Substitutions in a nanobody against a YCII-related domain-containing protein

The target is a YCII-related domain-containing protein from Actinomycetes.

Target sequence: MPTFAVTYSYSDDTAAGRDQHRPRHVEFLQSQFDGGRLVKSGPFGPDEAPGALLLITGESKADVEALMDQDPFFQNDRVEERSIRQWNIFFGANEK

Starting nanobody sequence: EVQLVESGGGLVQAGGSLRLSCVASGIDISNNYMAWYRQPPGNERDWVATIWGRRTYYADSVKGRFTVSRDNAKNTLYLQMNSLEPEDTATYYCWDSRGIIWGQGTLVTVSS

Modelled complex:
């Protein structure tokens, strides 16, 4: 099943709103991790422009889009920009 | 295994101060994304303050009155609450995103 690189870009003015929704966002991600759809994820470091990287498995880009539309951050307009691109793993493909 | 234990709550008069503590075990909280939330009686849980790296963030309702901090040597998160108002009455919880857990909470009651 293909892997997709999902990136979120956040604006500084949504930080409070993100923190209000963050426990539900993390619960959503835990559910997808336990179900095998989320491979790895994390926010960019505190000194970077705010955002996150999520590695999501799916049959197609449309499948991944439908899944990520359920993310509380996205549903509550706390994501300024989202990109979804298929990612071909050359190194580390056998690591979990 | 991973546990967060809040303490320091109690009854305090409006205008008073309290310092809450959250002692973590089973996880090292150094530089973790950690936050305080509160649940007023009969209401939803609201975000209060966040610490991550050297950054701190506060809800508008507590900005200037509350300070979040961390003592990595004691594996403990703090919330210093000053100029308390009756609207601050709630059960306060600490939260750690990597452990995906909540503490048991500590009740703060602010009397008018």
């Amino acid at each position: 099943m293909p892997t997709f690189a999902v990136t979120y870009s956040y604006s500084d003015d949504t930080a409070a709103g993100r923190d209000q929704h963050r426990p539900r966002h993390v619960e959503f991600l835990q559910s997808q991790f336990d179900g095998g759809r989320l491979v790895k994820s994390g926010p960019f470091g505190p000194d970077e422009a705010p955002g996150a990287l999520l590695l999501i498995t799916g049959e197609s880009k449309a499948d991944v889009e439908a899944l990520m539309d359920q993310d509380p951050f996205f549903q509550n307009d706390r994501v300024e920009e989202r990109s979804i691109r298929q990612w071909n793993i050359f190194f580390g493909a056998n690591e979990k | 295994e991973v546990q967060l234990v809040e303490s320091g709550g109690g009854l305090v008069q409006a205008g008073g101060s309290l310092r809450l503590s959250c002692v973590a075990s089973g996880i090292d909280i150094s530089n973790n994304y950690m936050a305080w939330y509160r649940q007023p009686p009969g209401n939803e849980r609201d975000w209060v303050a966040t610490i991550w790296g050297r950054r701190t963030y506060y809800a508008d309702s507590v900005k200037g009155r509350f300070t979040v901090s961390r003592d990595n040597a004691k594996n403990t998160l703090y919330l210093q609450m000053n100029s308390l108002e009756p609207e601050d009455t709630a059960t306060y919880y600490c939260w750690d995103s990597r452990g995906i857990i909540w503490g048991q909470g500590t009740l703060v009651t602010v009397s008018s």

All structures and binding outcomes described here come from computation, not from measurement.

The first step substitutes Y to N at position 33, in CDR1 of the nanobody (residues are numbered sequentially along each chain). This is predicted to weaken binding greatly. In the parent, the best design so far, Y33 hydrogen bonds to target D19 and R22 and rests against R22. The variant cannot be placed reliably on the target. Asparagine can also form hydrogen bonds, but it probably lacks the reach and broad surface of tyrosine. Y33 stays.

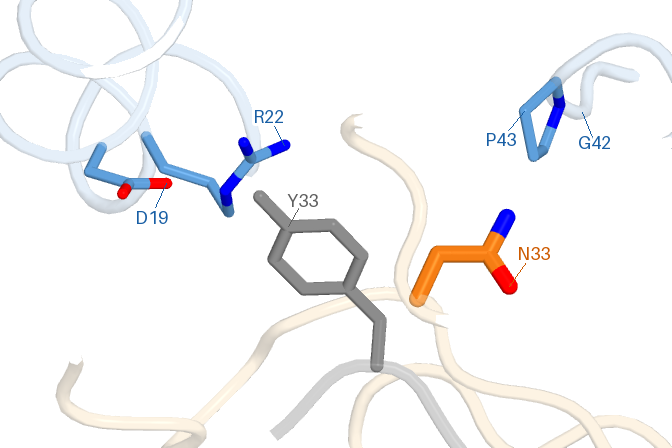
Y to N at position 33, with the old side chain in gray, the new one in orange, and target D19, R22, G42 and P43 in blue. Each close-up shows one of several predicted models, with close polar atoms joined by dashes; the text counts only contacts that most of the models share.

The next step combines Y to S at position 33 with T to K at position 50, in CDR2. The variant is predicted to bind much more weakly. The substitutions remove both the tyrosine that engages target D19 and R22 and the threonine that hydrogen bonds to D19, and no dependable binding arrangement emerges. Because they come together, the cost of each is unknown. The parent is retained.

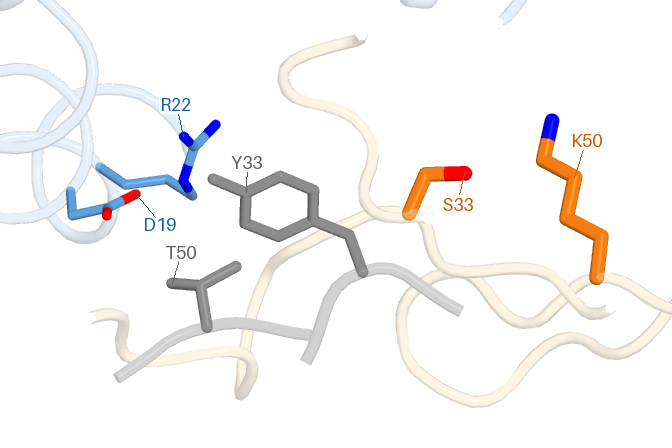
Y to S at position 33 and T to K at position 50, with target D19 and R22.

N to H at position 32, in CDR1, is then paired with R to G at position 54, in CDR2. Together they are predicted to strengthen binding. Neither position touches the target consistently, before or after, and binder W52 loses its contact with target G45. The contacts therefore do not explain the gain, and neither substitution can be credited alone. Both are carried into the new parent.

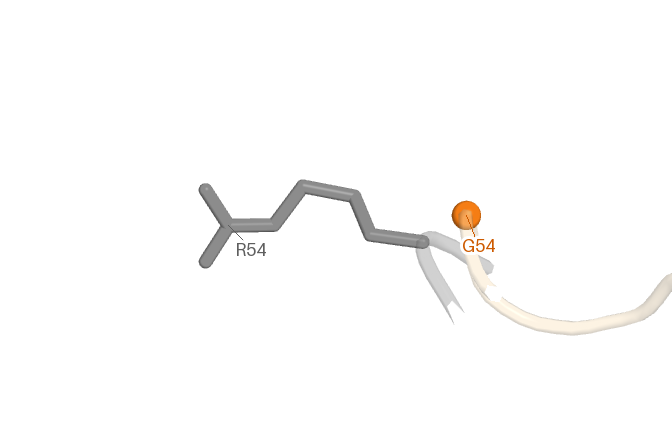
R to G at position 54, with no target residue near enough to draw.

W to I at position 52, in CDR2, comes with W to H at position 95, in CDR3. This pair is expected to hurt binding severely. In the parent, W52 touches target P43, while W95 lies against R22, P23 and V26 on a target helix. Both replacements are smaller than tryptophan, and the variant has no trustworthy modelled position. Lost packing surface is a plausible cause, though this step cannot say at which site. The pair is discarded.

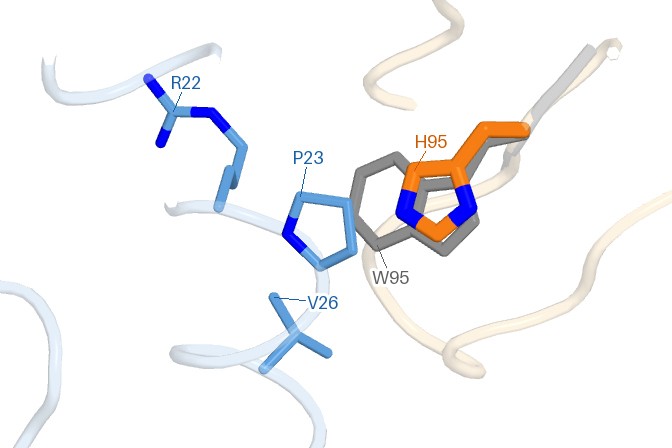
W to H at position 95, with the variant laid onto the parent's pose beside target R22, P23 and V26.

Substituting Y to R at position 57, in CDR2, gives a design predicted to bind more tightly. Y57 has no lasting contact with the target, whereas R57 forms a salt bridge with target D19 and touches A15. There are apparent costs: its positive charge sits near that of target R22, binder Y33 loses its hydrogen bond to D19, and binder W52 no longer meets target P43. The attraction to the aspartate seems to outweigh them, and R57 joins the parent.

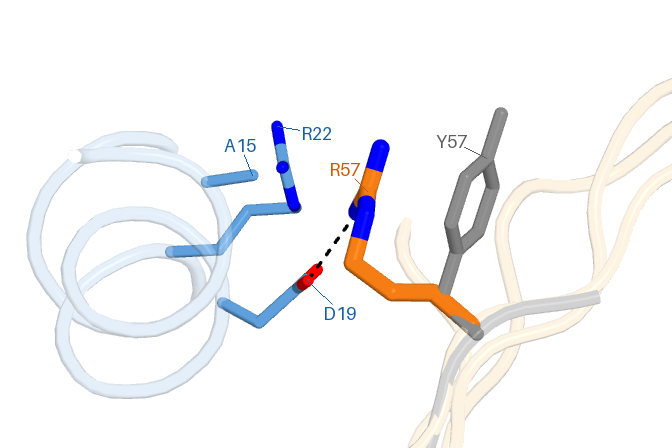
Y to R at position 57, with target A15, D19 and R22.

With T to R at position 50, predicted binding is about the same. The threonine's hydrogen bond to target D19 gives way to a glancing contact from the arginine. Meanwhile binder Y33 regains its hydrogen bond to D19 and packs against it, and binder R57 is no longer close to the charge of target R22. These shifts may offset the lost bond. An arginine placed near an aspartate does not necessarily form a salt bridge. The parent keeps T50.

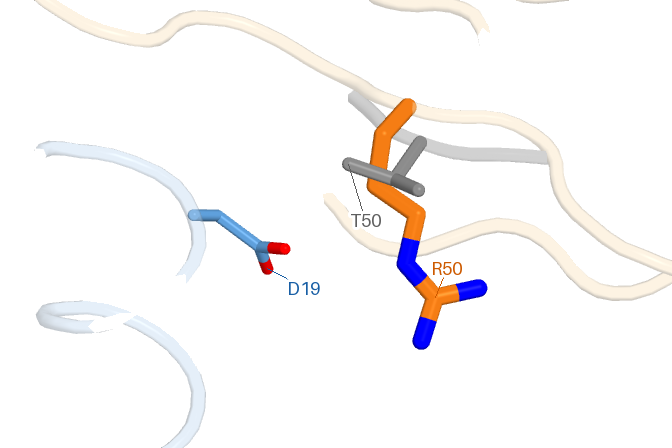
T to R at position 50, beside target D19.

The following step joins R to M at position 57 with W to V at position 95, and is predicted to weaken binding sharply. Uncharged methionine cannot reproduce the salt bridge from R57 to target D19, and valine offers far less surface than W95 to target R22, P23 and V26. Either loss could matter, but the modelled complex is too uncertain to show what the new side chains do. Neither substitution is kept.

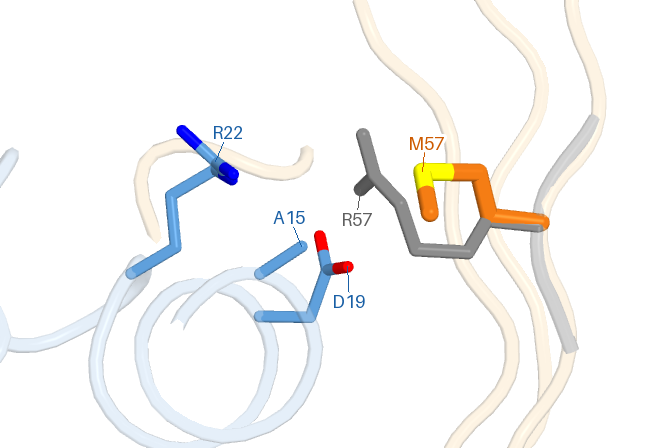
R to M at position 57, with the variant laid onto the parent's pose beside target A15, D19 and R22.

W to D at position 52 is expected to help binding. In the current parent the tryptophan has no persistent contact with the target, and the aspartate makes none either. Elsewhere, binder Y33 recovers its hydrogen bond to target D19, while binder R57 loses its contact with target A15 but keeps its salt bridge. The benefit may be indirect, since Y33, T50 and R57 now engage D19 together, although the contacts do not show how position 52 brings this about. The D52 variant becomes the parent.

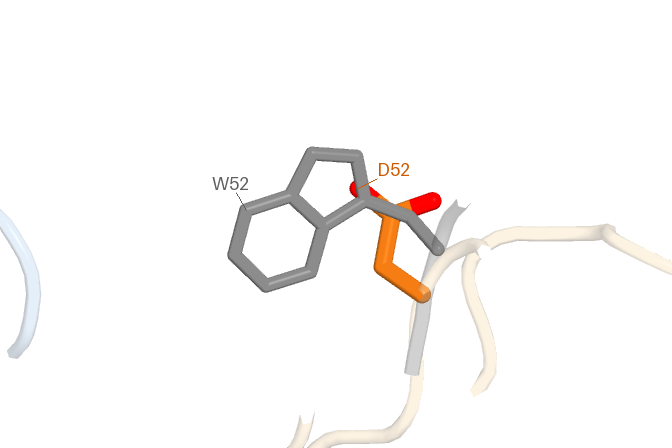
W to D at position 52, with no target residue close enough to show.

T to I at position 50 yields a variant predicted to bind far more weakly. Both side chains branch at the beta carbon, but isoleucine has no hydroxyl, so the hydrogen bond to target D19 becomes a simple packing contact. Pressing a nonpolar group against a carboxylate is likely to be costly, because it displaces water without supplying a polar partner. The arginine tolerated here earlier is polar and only grazes D19, which may explain the difference. T50 remains.

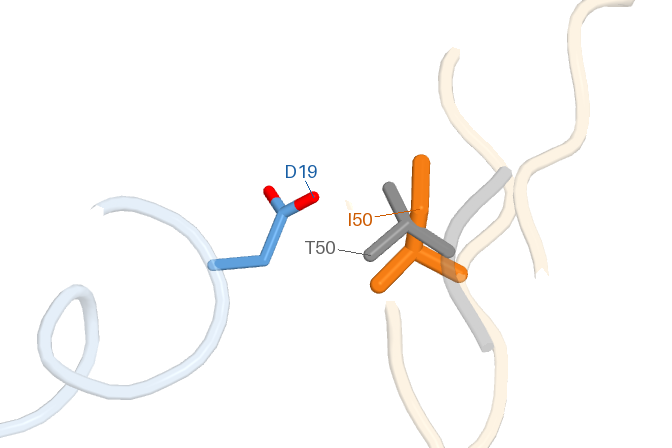
T to I at position 50, next to target D19.

In CDR3, S to M at position 97 leaves predicted binding essentially unchanged. Serine only brushes target V26, while the longer methionine lies against both R22 and V26. Added contact need not bring a net gain; perhaps the cost of holding a flexible side chain still cancels the extra packing. The parent continues with S97.

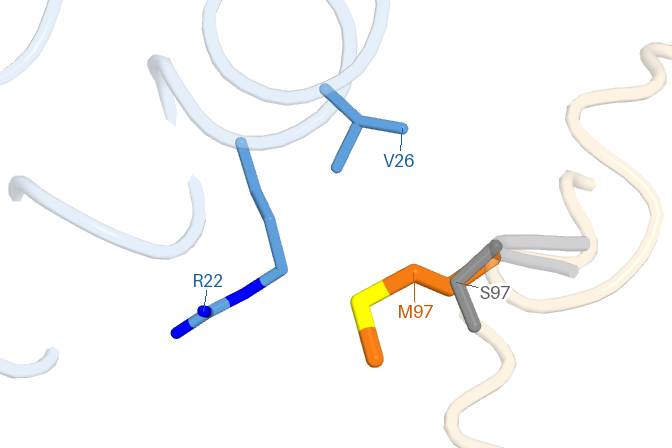
S to M at position 97, with target R22 and V26.

I to G at position 100, also in CDR3, is predicted to weaken binding. The isoleucine fits against target V26 and Q30, whereas glycine retains only a faint contact with V26. The likely reason is the loss of nonpolar cover over this part of the helix, and glycine may also loosen the loop. I100 is retained.

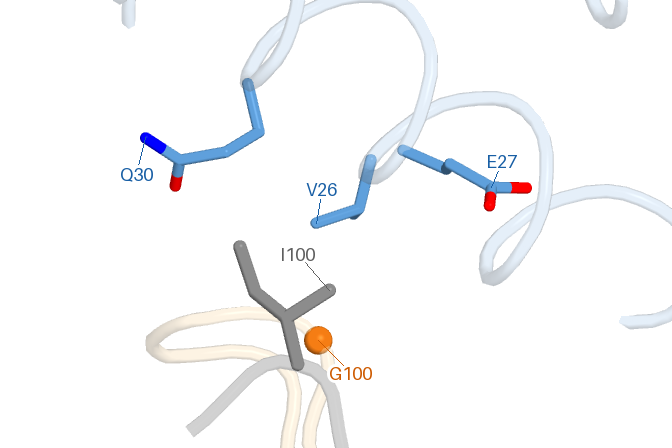
I to G at position 100, with target V26, E27 and Q30.

The neighboring substitution, G to A at position 99, is expected neither to help nor to hurt. Neither residue is in regular contact with the target, and the loop appears to accommodate the added methyl group. The parent is left as it is.

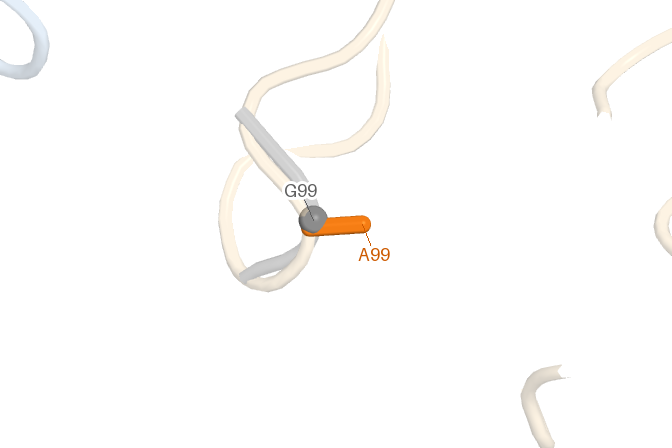
G to A at position 99, with no target residue within drawing range.

After T to Y at position 50, the nanobody is predicted to bind more weakly. Tyrosine sits against target D19 without reproducing the threonine's hydrogen bond. Binder R57 also loses its salt bridge to D19, although it is no longer near the like charge of target R22. The ring probably puts its hydroxyl in an unsuitable place and crowds the approach of R57. The substitution is dropped.

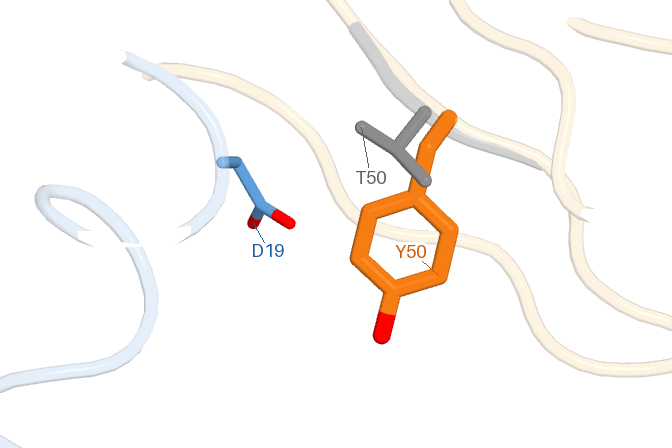
T to Y at position 50, alongside target D19.

W to K at position 95 is expected to hurt binding. The tryptophan spans target R22, P23 and V26, while lysine finds no stable contact. New packing of binder T50 against target D19 and of binder R57 against target A15 does not make up the difference. This step isolates position 95, and it suggests that the broad ring is what matters, in keeping with the paired substitutions that placed histidine or valine here. W95 stays.

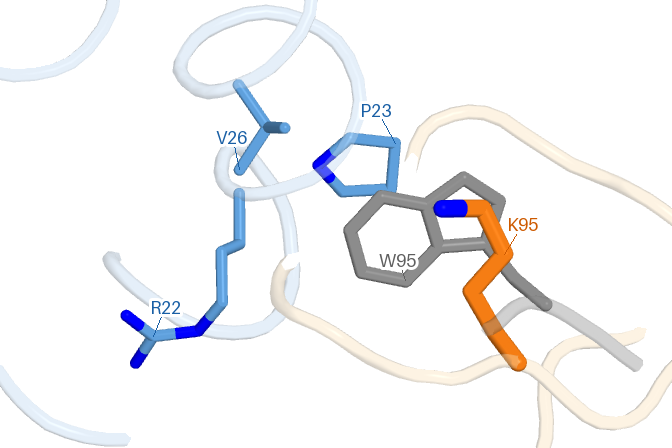
W to K at position 95, with target R22, P23 and V26.

S to M at position 97 is now combined with R to K at position 98. The variant is predicted to bind about as tightly as the parent. As before, methionine replaces the serine's slight touch on target V26 with packing against R22 and V26. Position 98 keeps its positive charge and has no sustained target contact in either form. The pair is not adopted.

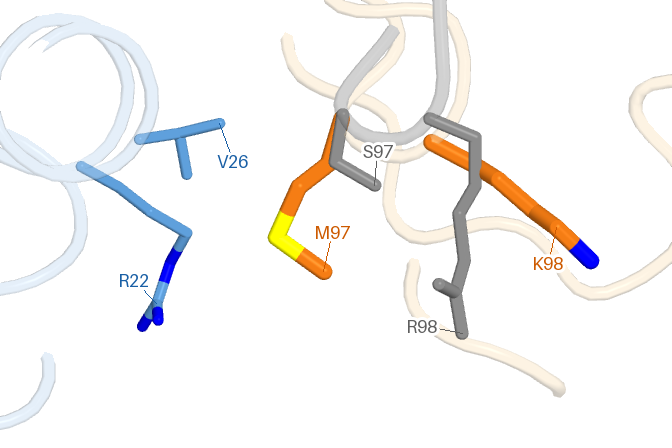
S to M at position 97 and R to K at position 98, with target R22 and V26.

D to T at position 28, in CDR1, makes no appreciable difference to predicted binding. Neither side chain settles against the target, so the negative charge at this site appears to matter little to the interface. The parent keeps D28.

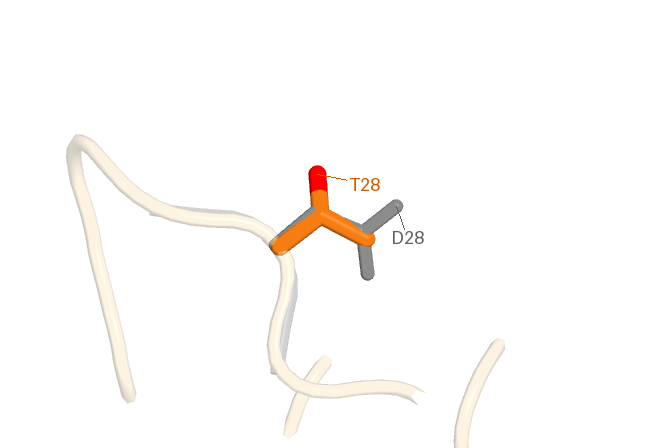
D to T at position 28, with no target residue near enough to appear.

Y to Q at position 33 is predicted to weaken binding greatly. Where tyrosine hydrogen bonds to target D19 and R22 and lies against R22, glutamine scarcely reaches either, and the nanobody shifts on the target. Binder Y37 gains a hydrogen bond and packing with R22, and binder R57 is no longer near that residue's charge, but framework residues R45 and W47 lose their backbone hydrogen bonds to target Q20. As with asparagine, an amide seems a poor substitute for a hydroxyl held out on a rigid ring. The parent is retained.

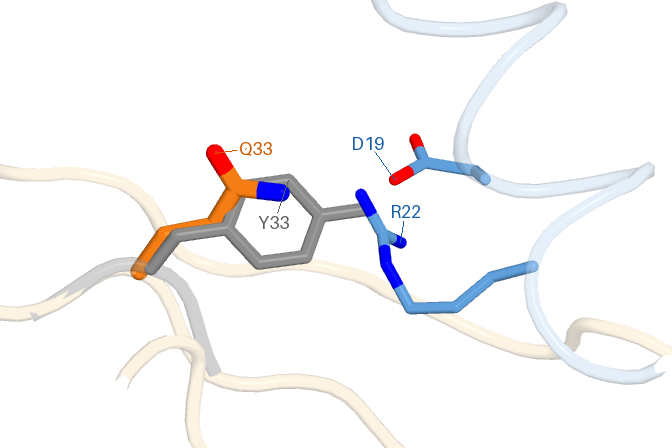
Y to Q at position 33, with the parent laid onto the variant's pose beside target D19 and R22.

The best design overall carries N to H at position 32, W to D at position 52, R to G at position 54 and Y to R at position 57. It is predicted to bind much more tightly than the starting nanobody, with moderate confidence in the modelled interface.

Final sequence: EVQLVESGGGLVQAGGSLRLSCVASGIDISNHYMAWYRQPPGNERDWVATIDGGRTRYADSVKGRFTVSRDNAKNTLYLQMNSLEPEDTATYYCWDSRGIIWGQGTLVTVSS

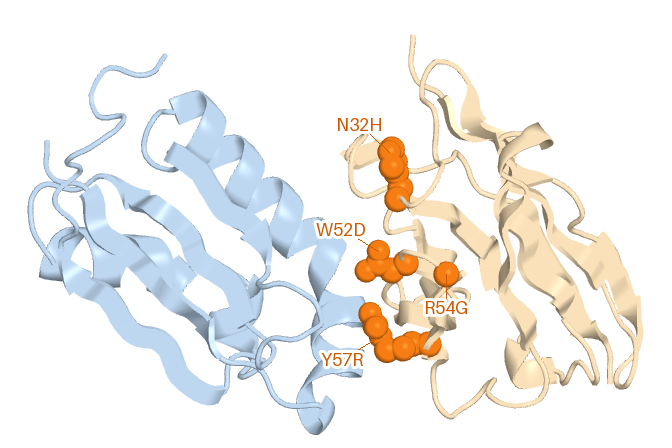
The final complex, with the target in pale blue, the nanobody in pale orange, and the side chains that differ from the start as orange spheres.

The predictions favor a binder that meets the target's helical surface with polar groups around D19 and broad packing over R22, P23, V26 and Q30. On the polar side, they favor tyrosine at binder position 33 to bridge target D19 and R22, a small hydroxyl-bearing threonine at 50, and arginine at 57 for a salt bridge to D19. On the packing side, they favor tryptophan at 95 and a substantial nonpolar side chain, such as isoleucine, at 100. The framework also takes part, though no step tests it: Y37 and W102 meet target P23, Y37 bonds to the backbone of D19, W47 covers A16, D19 and Q20, and the backbones of R45 and W47 bond to Q20.

Away from direct contact, the predictions favor binder D52 and the pairing of H32 with G54, for reasons that remain uncertain, and they are indifferent to the substitutions tried at 28, 97, 98 and 99. They argue against replacing the ring at 33 with a smaller polar group, pressing isoleucine or tyrosine against target D19 from position 50, and giving up the packing surface at 95 or 100.